# Shaping a nanobody against DNA-deoxyinosine glycosylase

A glutamate stood out on a helix near the C-terminus of bacterial DNA-deoxyinosine glycosylase, the target here. The starting nanobody surrounded this acidic side chain with hydroxyl groups and an arginine, while other parts of the binder lay along the same helix and against a nearby strand.

Target sequence: MSRTGPCRGRRSTGSGSPRKDRPGHAAGKSEGFPWVATADAQVLVLGSMPGQASLVATEYYAHPRNVFWEIMGALFGVGREIDYVERLRRLSEAGIALWDVAHRCHRPGSLDAAIDRTSVEPNDFAALFRAAPQLHTVCFNGGTARDLYRRLVLPTDPAEGRVLAYHLLPSTSPAHAALDFSTKLIRWRVVQAALEGAPGDP

Starting nanobody (VHH): QLQLVESGGGLVQAGGSLRLSCTASGSYLVWGWFRQGPGKEREFVASITWSGRRIYYVDSVKGRFTISRDNAKNTLYLQMNSLKSEDTAVYYCAAVTRWDGEVFVHWGKGTRVTVSS

A model of the two together, with the target as the first chain:
Amino acid sequence: MSRTGPCRGRRSTGSGSPRKDRPGHAAGKSEGFPWVATADAQVLVLGSMPGQASLVATEYYAHPRNVFWEIMGALFGVGREIDYVERLRRLSEAGIALWDVAHRCHRPGSLDAAIDRTSVEPNDFAALFRAAPQLHTVCFNGGTARDLYRRLVLPTDPAEGRVLAYHLLPSTSPAHAALDFSTKLIRWRVVQAALEGAPGDP
Amino acid sequence: QLQLVESGGGLVQAGGSLRLSCTASGSYLVWGWFRQGPGKEREFVASITWSGRRIYYVDSVKGRFTISRDNAKNTLYLQMNSLKSEDTAVYYCAAVTRWDGEVFVHWGKGTRVTVSS
């Protein structure tokens, strides 16, 4: 393993992507998912690191009590009733990209609070911004994602001088379930406002 | 600082209409209405995005309520038609704003709507 510290446990799956079958889970590090985006993507929804249920299922936001897909259902009509691959395709058509900050990290529990932040190896955001030149807004799913991105990614100027808008949104994680769903949802509608082209410019 | 001032509440007979207004002192990304009926938790009613292109309603008010806005007056409206006793509530204006990258919801003081049979 490199000099980055460990991240929350990631288990290999039988026939998953090559990354999910990496040799031995050395030093307890977990590996996140590749981005989901088309070249037309306008708004990046950015988490910190996939949770344990997501790593096991190899699907973004797979935990049944994570409200991300309920929110996507309300915003875009792509809720849990739709097959996962089709949900991703429809989100991409809507101009949404998905990723997480951490490529690898140590996390000895299921929650963002358990992430060993000194262990985080960030994803290559410069590659994402080059692959999706229309990205103009990043919406953080929770404060951990925003804090990691600000510390590890922003200083590298990954968008090469492109001016981006940033929005911190309430986490969809079940650990953040105290907020009423409709109150959380109205904040998440900022994603729709961003797709309309004026993400904080009144 | 964002200030929200609601008006237009009152007493109305079932089947009647009211128009609620909410005037903001600042700018917002999403604007909407919530309501809280007697003994109930506050519930979503309707919302409209900054551009006005995306509008959502809770199912119980679809076809009866219309959300709209007047950008020149920085005012949000809720036209409520075919009112029912179950629409009795305090109606709150809600505005979603951003400060220092964080997204916040600001609430008005509320305006009371009472629907009598």

The glutamate was the target's Glu196, with residues numbered sequentially along each chain rather than by an antibody scheme. All structures, and all judgments of whether a swap helped, hurt or preserved binding, came from computation rather than measurement. Each candidate was made by swapping binder residues in the current lead, initially the starting design.

## 1. Y56N and R98I

Together, Y56N and R98I were expected to reduce affinity sharply. The binder's Tyr56 had rested against target Arg189 and Gln192, hydrogen bonding to the latter, while its Arg98 had bonded to the backbone of target Tyr166 and touched His167. Asparagine lacks tyrosine's broad ring, and isoleucine's side chain cannot hydrogen bond. Either loss could have mattered, but the candidate could not be placed reliably on the target and was dropped.

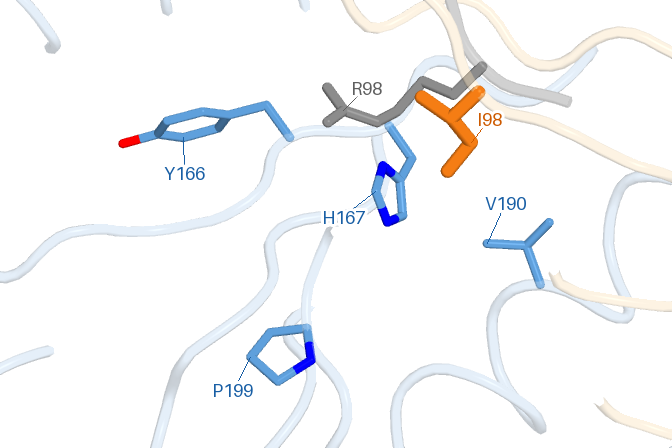
R98I is shown with the old side chain in gray, the new one in orange, and target Tyr166, His167, Val190 and Pro199 in blue. Only one of the repeated predictions is pictured each time, with dashes for its possible hydrogen bonds; the text goes by what most predictions agree on, which may be fewer bonds.

## 2. L29P and Y56N

Pairing L29P with Y56N gave a large predicted loss, leaving the lead unchanged. Binder Leu29 had made a hydrophobic contact with target Val190, and proline may have distorted its loop, although no dependable binding mode emerged. Suspicion also fell on Y56N, shared with the previous candidate but not tested alone.

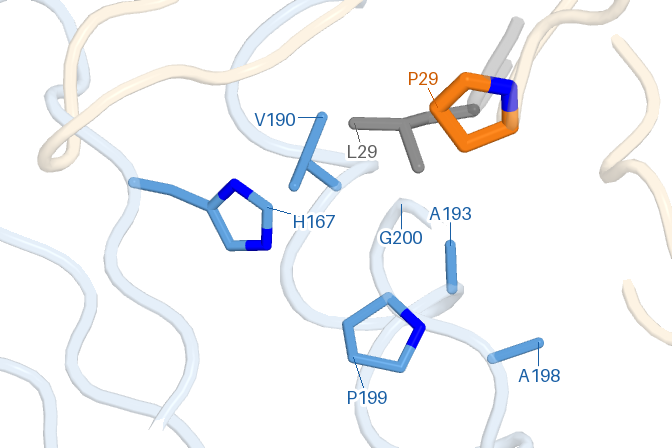
L29P is overlaid on the earlier design's pose, near target Val190 and Ala193.

## 3. T49G and R98T

With T49G and R98T, the modelled interaction became far weaker, and neither was kept. Glycine removed the hydroxyl through which binder Thr49 had bonded to target Glu196, and threonine was probably too short to reach the backbone of target Tyr166. Without a trustworthy complex or separate swaps, the cause remained open.

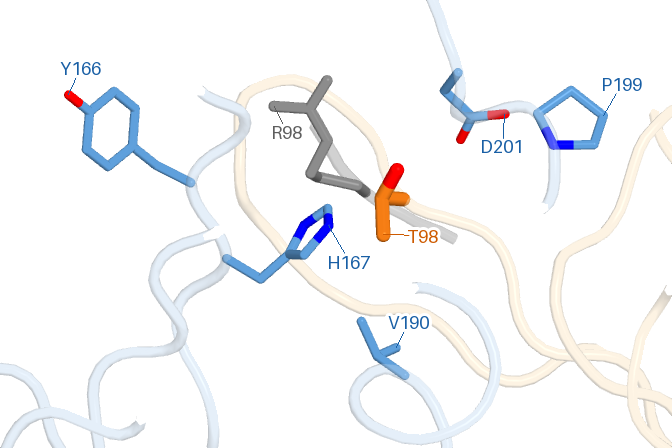
R98T appears with target Tyr166, His167 and Val190.

## 4. G101A and V103Y

The swaps G101A and V103Y were predicted to be severely damaging and were discarded. Binder Gly101 had formed a backbone-to-backbone hydrogen bond with Leu168 on the target's strand, and binder Val103 had nestled among target His167, Leu169, Arg187 and Val190. Tyrosine may have overfilled that space, or alanine may have strained the loop; the new arrangement was too uncertain to tell.

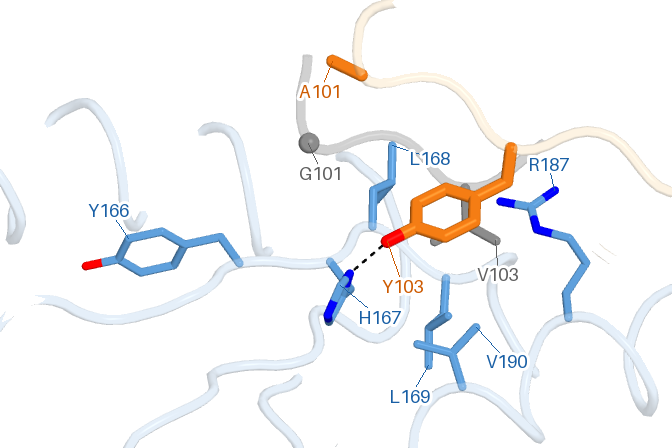
V103Y and G101A are shown with target His167, Leu168, Leu169, Arg187 and Val190.

## 5. V96M and E102W

A large predicted loss followed V96M and E102W, so the starting design remained the lead. Binder Val96 had touched target Ile186, while binder Glu102 had formed a salt bridge with target Arg146 and leaned on Leu168. Lost charge pairing and added bulk were both plausible causes, though the new contacts could not be established.

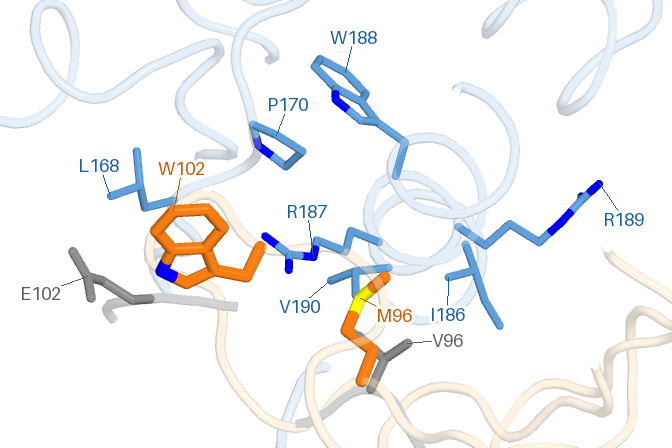
E102W and V96M are superimposed on the earlier pose, beside target Leu168, Ile186 and Arg187.

## 6. R98S

On its own, R98S was expected to enhance affinity greatly, and this candidate became the current lead. Serine gave up arginine's bond to the backbone of target Tyr166 and hydrogen bonded to His167 instead. Elsewhere, binder Trp50 gained contact with target Glu196, while some packing against target Leu168, Leu169 and Val190 disappeared.

A small polar residue may have let the binder settle more favorably. Threonine also carries a hydroxyl, so the result in candidate 3 might have reflected its branching or the accompanying T49G.

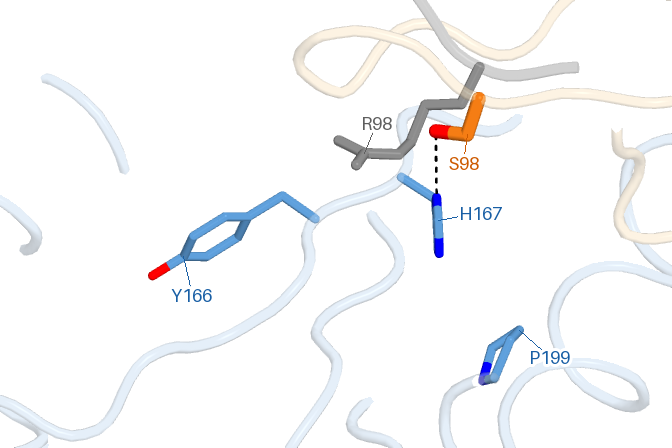
R98S is shown beside target Tyr166, His167 and Pro199.

## 7. T49D and S98F

Introducing T49D and S98F made the modelled interaction much weaker, and both were rejected. Binder Thr49 had touched target Gln192 and Ala193 and bonded to Glu196, which aspartate would probably repel. Phenylalanine removed the hydroxyl that had bonded to target His167. Both explanations remained inferences, since the candidate had no convincing placement.

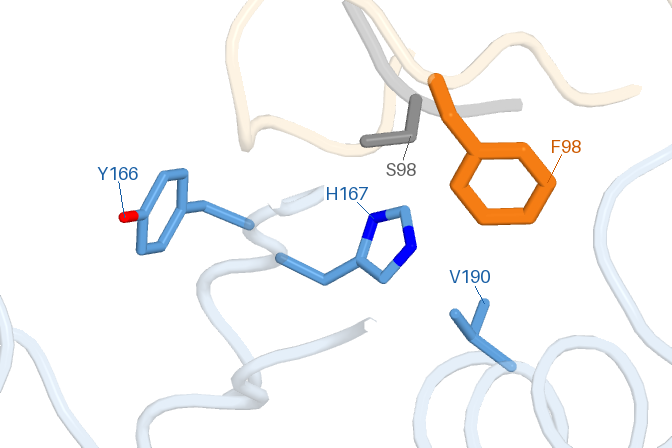
S98F is laid onto the earlier pose with target Tyr166, His167 and Val190.

## 8. W50Y

The single swap W50Y was expected to reduce affinity, so tryptophan stayed. Binder Trp50 had hydrogen bonded to the backbone of target Ala193 and spread across Ala193, Glu196, Ala198 and Pro199. Tyrosine retained only the proline contact. Aromatic character alone was apparently insufficient: the indole's breadth and NH group seemed to suit this end of the helix.

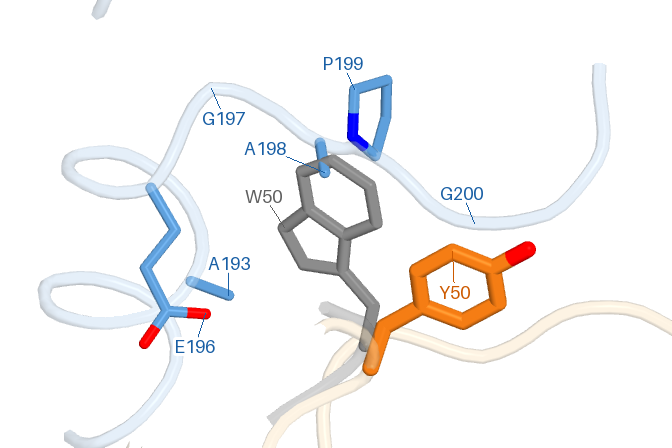
W50Y appears among target Ala193, Glu196, Ala198 and Pro199.

## 9. V30Q and S47W

Combining V30Q with S47W was predicted to be highly damaging, and the lead stood. Binder Val30 had lain against target Ile186 and Arg189, and binder Ser47 had hydrogen bonded to that arginine. Larger side chains may have crowded the helix, but no reliable structure was available to confirm this.

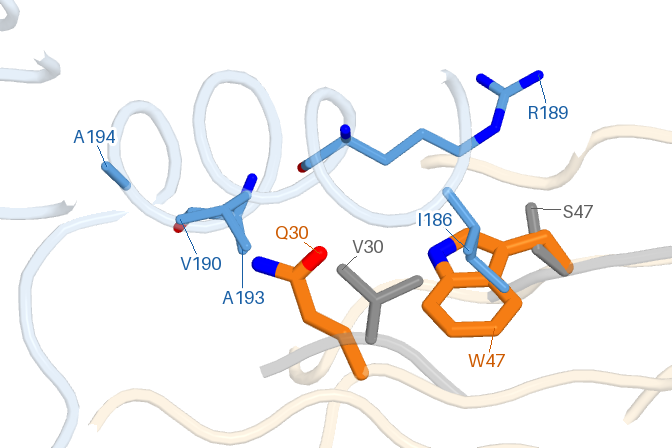
V30Q and S47W are overlaid on the earlier pose, near target Ile186, Arg189 and Val190.

## 10. S51H and G101Y

The candidate carrying S51H and G101Y showed a predicted loss and was set aside. Like serine, binder His51 hydrogen bonded to target Glu196. Binder Tyr101 kept the backbone bond to target Leu168 and added contacts with Phe140, Arg146, Arg150 and Tyr166. However, target Glu196 lost its salt bridge with binder Arg54 and its packing with binder Trp50, which may have outweighed the additions.

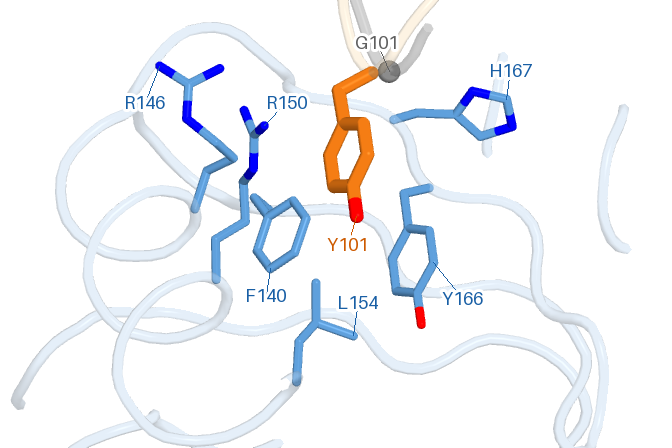
G101Y is shown with target Phe140, Arg146, Arg150 and Tyr166.

## 11. V30L and S51R

After V30L and S51R, the modelled interaction was far weaker, and the pair was not adopted. Binder Arg51 kept a backbone bond to target Glu196 and reached the backbones of Asp201 and Pro202. Binder Leu30 touched target Arg189 and Ala193, giving up valine's contact with Ile186. Meanwhile, binder Ser47 lost its bond to target Arg189, and binder Trp50 lost its hold on target Ala193. The longer leucine may have displaced these neighbors.

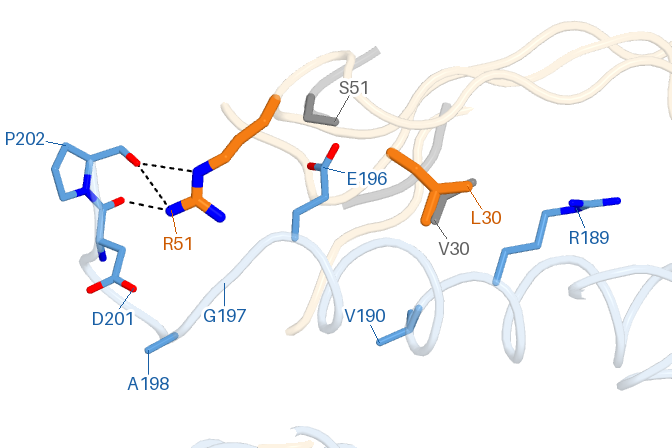
S51R and V30L appear with target Arg189, Glu196, Asp201 and Pro202.

## 12. S51R and R54F

When S51R came with R54F, the pair was predicted to be advantageous and entered the current lead. Binder Arg51 again reached the target's tail. Binder Phe54 gave up arginine's salt bridge but lay across target Gln192, Leu195 and Glu196, plausibly a good match for leucine and the nonpolar stems of its neighbors. The backbones of binder Gly52 and Arg53 also gained bonds to target Glu196.

Binder Trp50 again lost target Ala193, so that loss alone could not explain candidate 11. The comparison cast suspicion on V30L without isolating any swap.

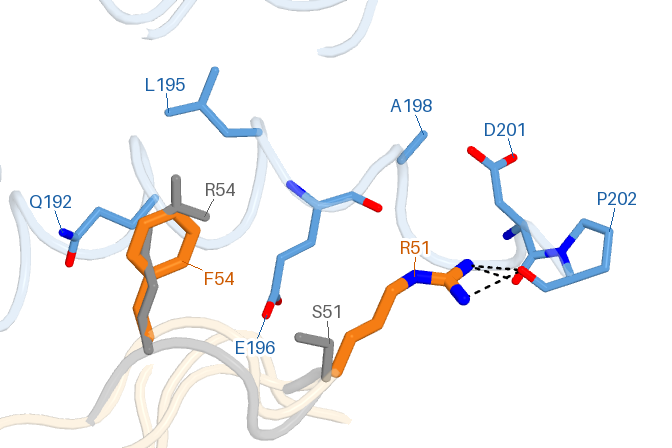
S51R and R54F are shown beside target Gln192, Leu195, Glu196, Asp201 and Pro202.

## 13. F104L

F104L was predicted to be tolerated, with affinity essentially unchanged, and was not carried forward. Neither side chain made persistent contact with the target, which probably explained the indifference. Renewed contact between binder Val30 and target Ile186 brought no evident benefit.

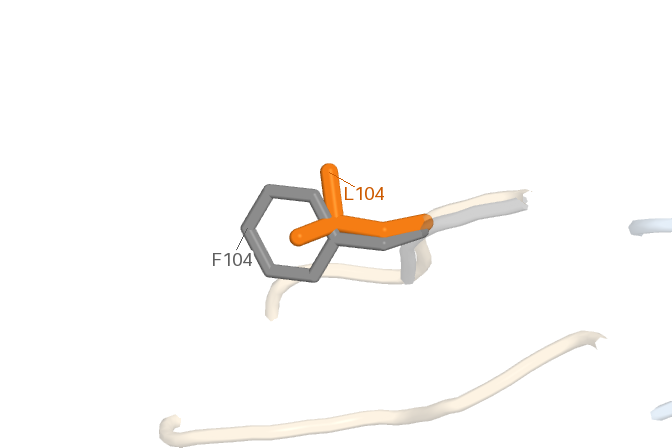
F104L is shown with no target residue near enough to draw.

## 14. G101S

Predicted binding held about level with G101S, so the lead retained glycine. Serine preserved the backbone bond to target Leu168, touched Tyr166, and hydrogen bonded to Arg146 and Arg150. Binder Asp100 also gained a salt bridge with target Arg150. These polar contacts may have only repaid the cost of displacing water.

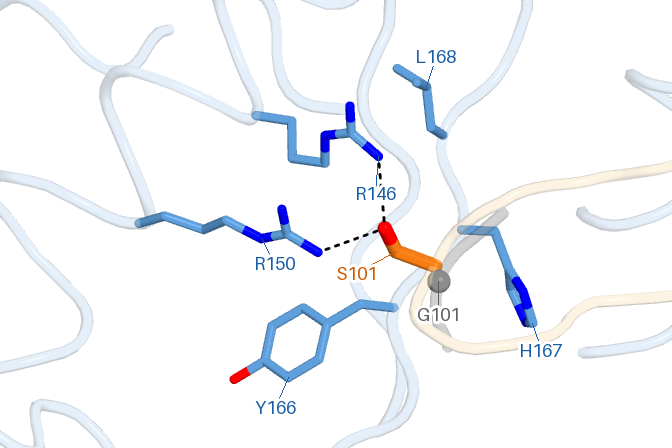
G101S appears with target Arg146, Arg150, Tyr166 and Leu168.

## 15. W31M and W99E

W31M and W99E together produced a predicted gain, and both were kept. Neither position touched the target consistently, before or after. Elsewhere, binder Leu29 and Trp50 gained contact with target Ala193, including the tryptophan's restored hydrogen bond, while binder Arg51 lost its bond to target Asp201. Direct contacts did not explain the result, which may have reflected a shift in the loops.

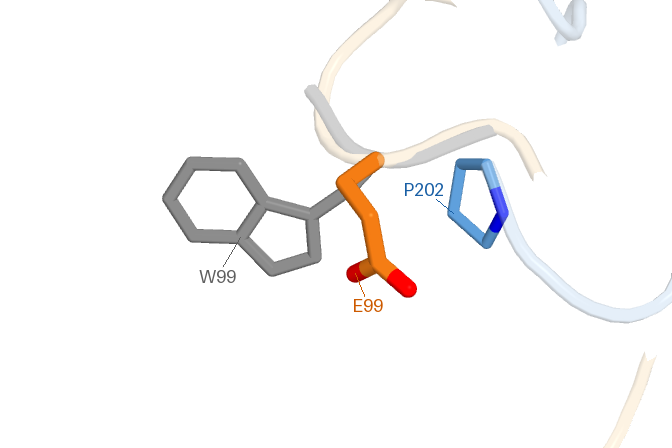
W99E is shown with target Pro202.

## The overall best design and the target's preferences

Candidate 15 ranked best, carrying W31M, S51R, R54F, R98S and W99E. Its modelled interaction was far stronger than that of the start, and its interface was predicted with confidence.

Final sequence: QLQLVESGGGLVQAGGSLRLSCTASGSYLVMGWFRQGPGKEREFVASITWRGRFIYYVDSVKGRFTISRDNAKNTLYLQMNSLKSEDTAVYYCAAVTSEDGEVFVHWGKGTRVTVSS

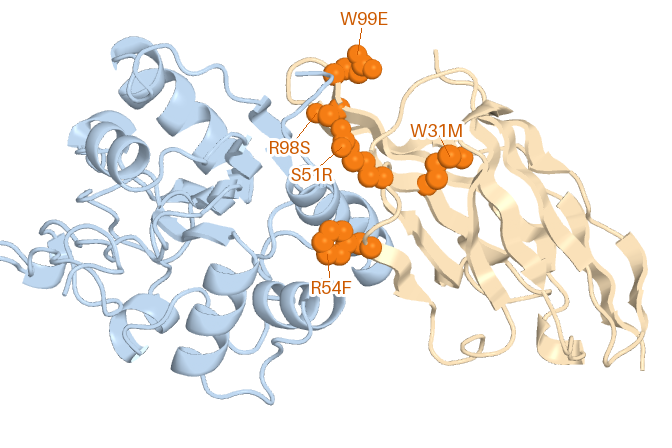
The whole final complex is shown with the target in pale blue, the binder in pale orange, and side chains that differ from the start as orange spheres.

Around target Glu196, the predictions favored hydrogen bonds from binder Thr49 and the backbone of residues 50 to 53, with tryptophan rather than tyrosine at 50. Binder Arg51 and Phe54 were favored as a pair, even at the cost of a salt bridge. At the target's strand, the clearest preference was for a small polar serine at binder position 98, facing target His167. Glycine or serine at binder position 101 preserved the backbone bond to target Leu168.

The best design also kept modest hydrophobic side chains at binder positions 29, 30, 96 and 103 along the helix, Ser47 and Tyr56 against target Arg189, and binder Glu102 opposite target Arg146, although the evidence for these came only from paired swaps. With that caveat, the predictions favored avoiding extra bulk against the helix, an acidic residue beside target Glu196, and large hydrophobic residues at binder position 98.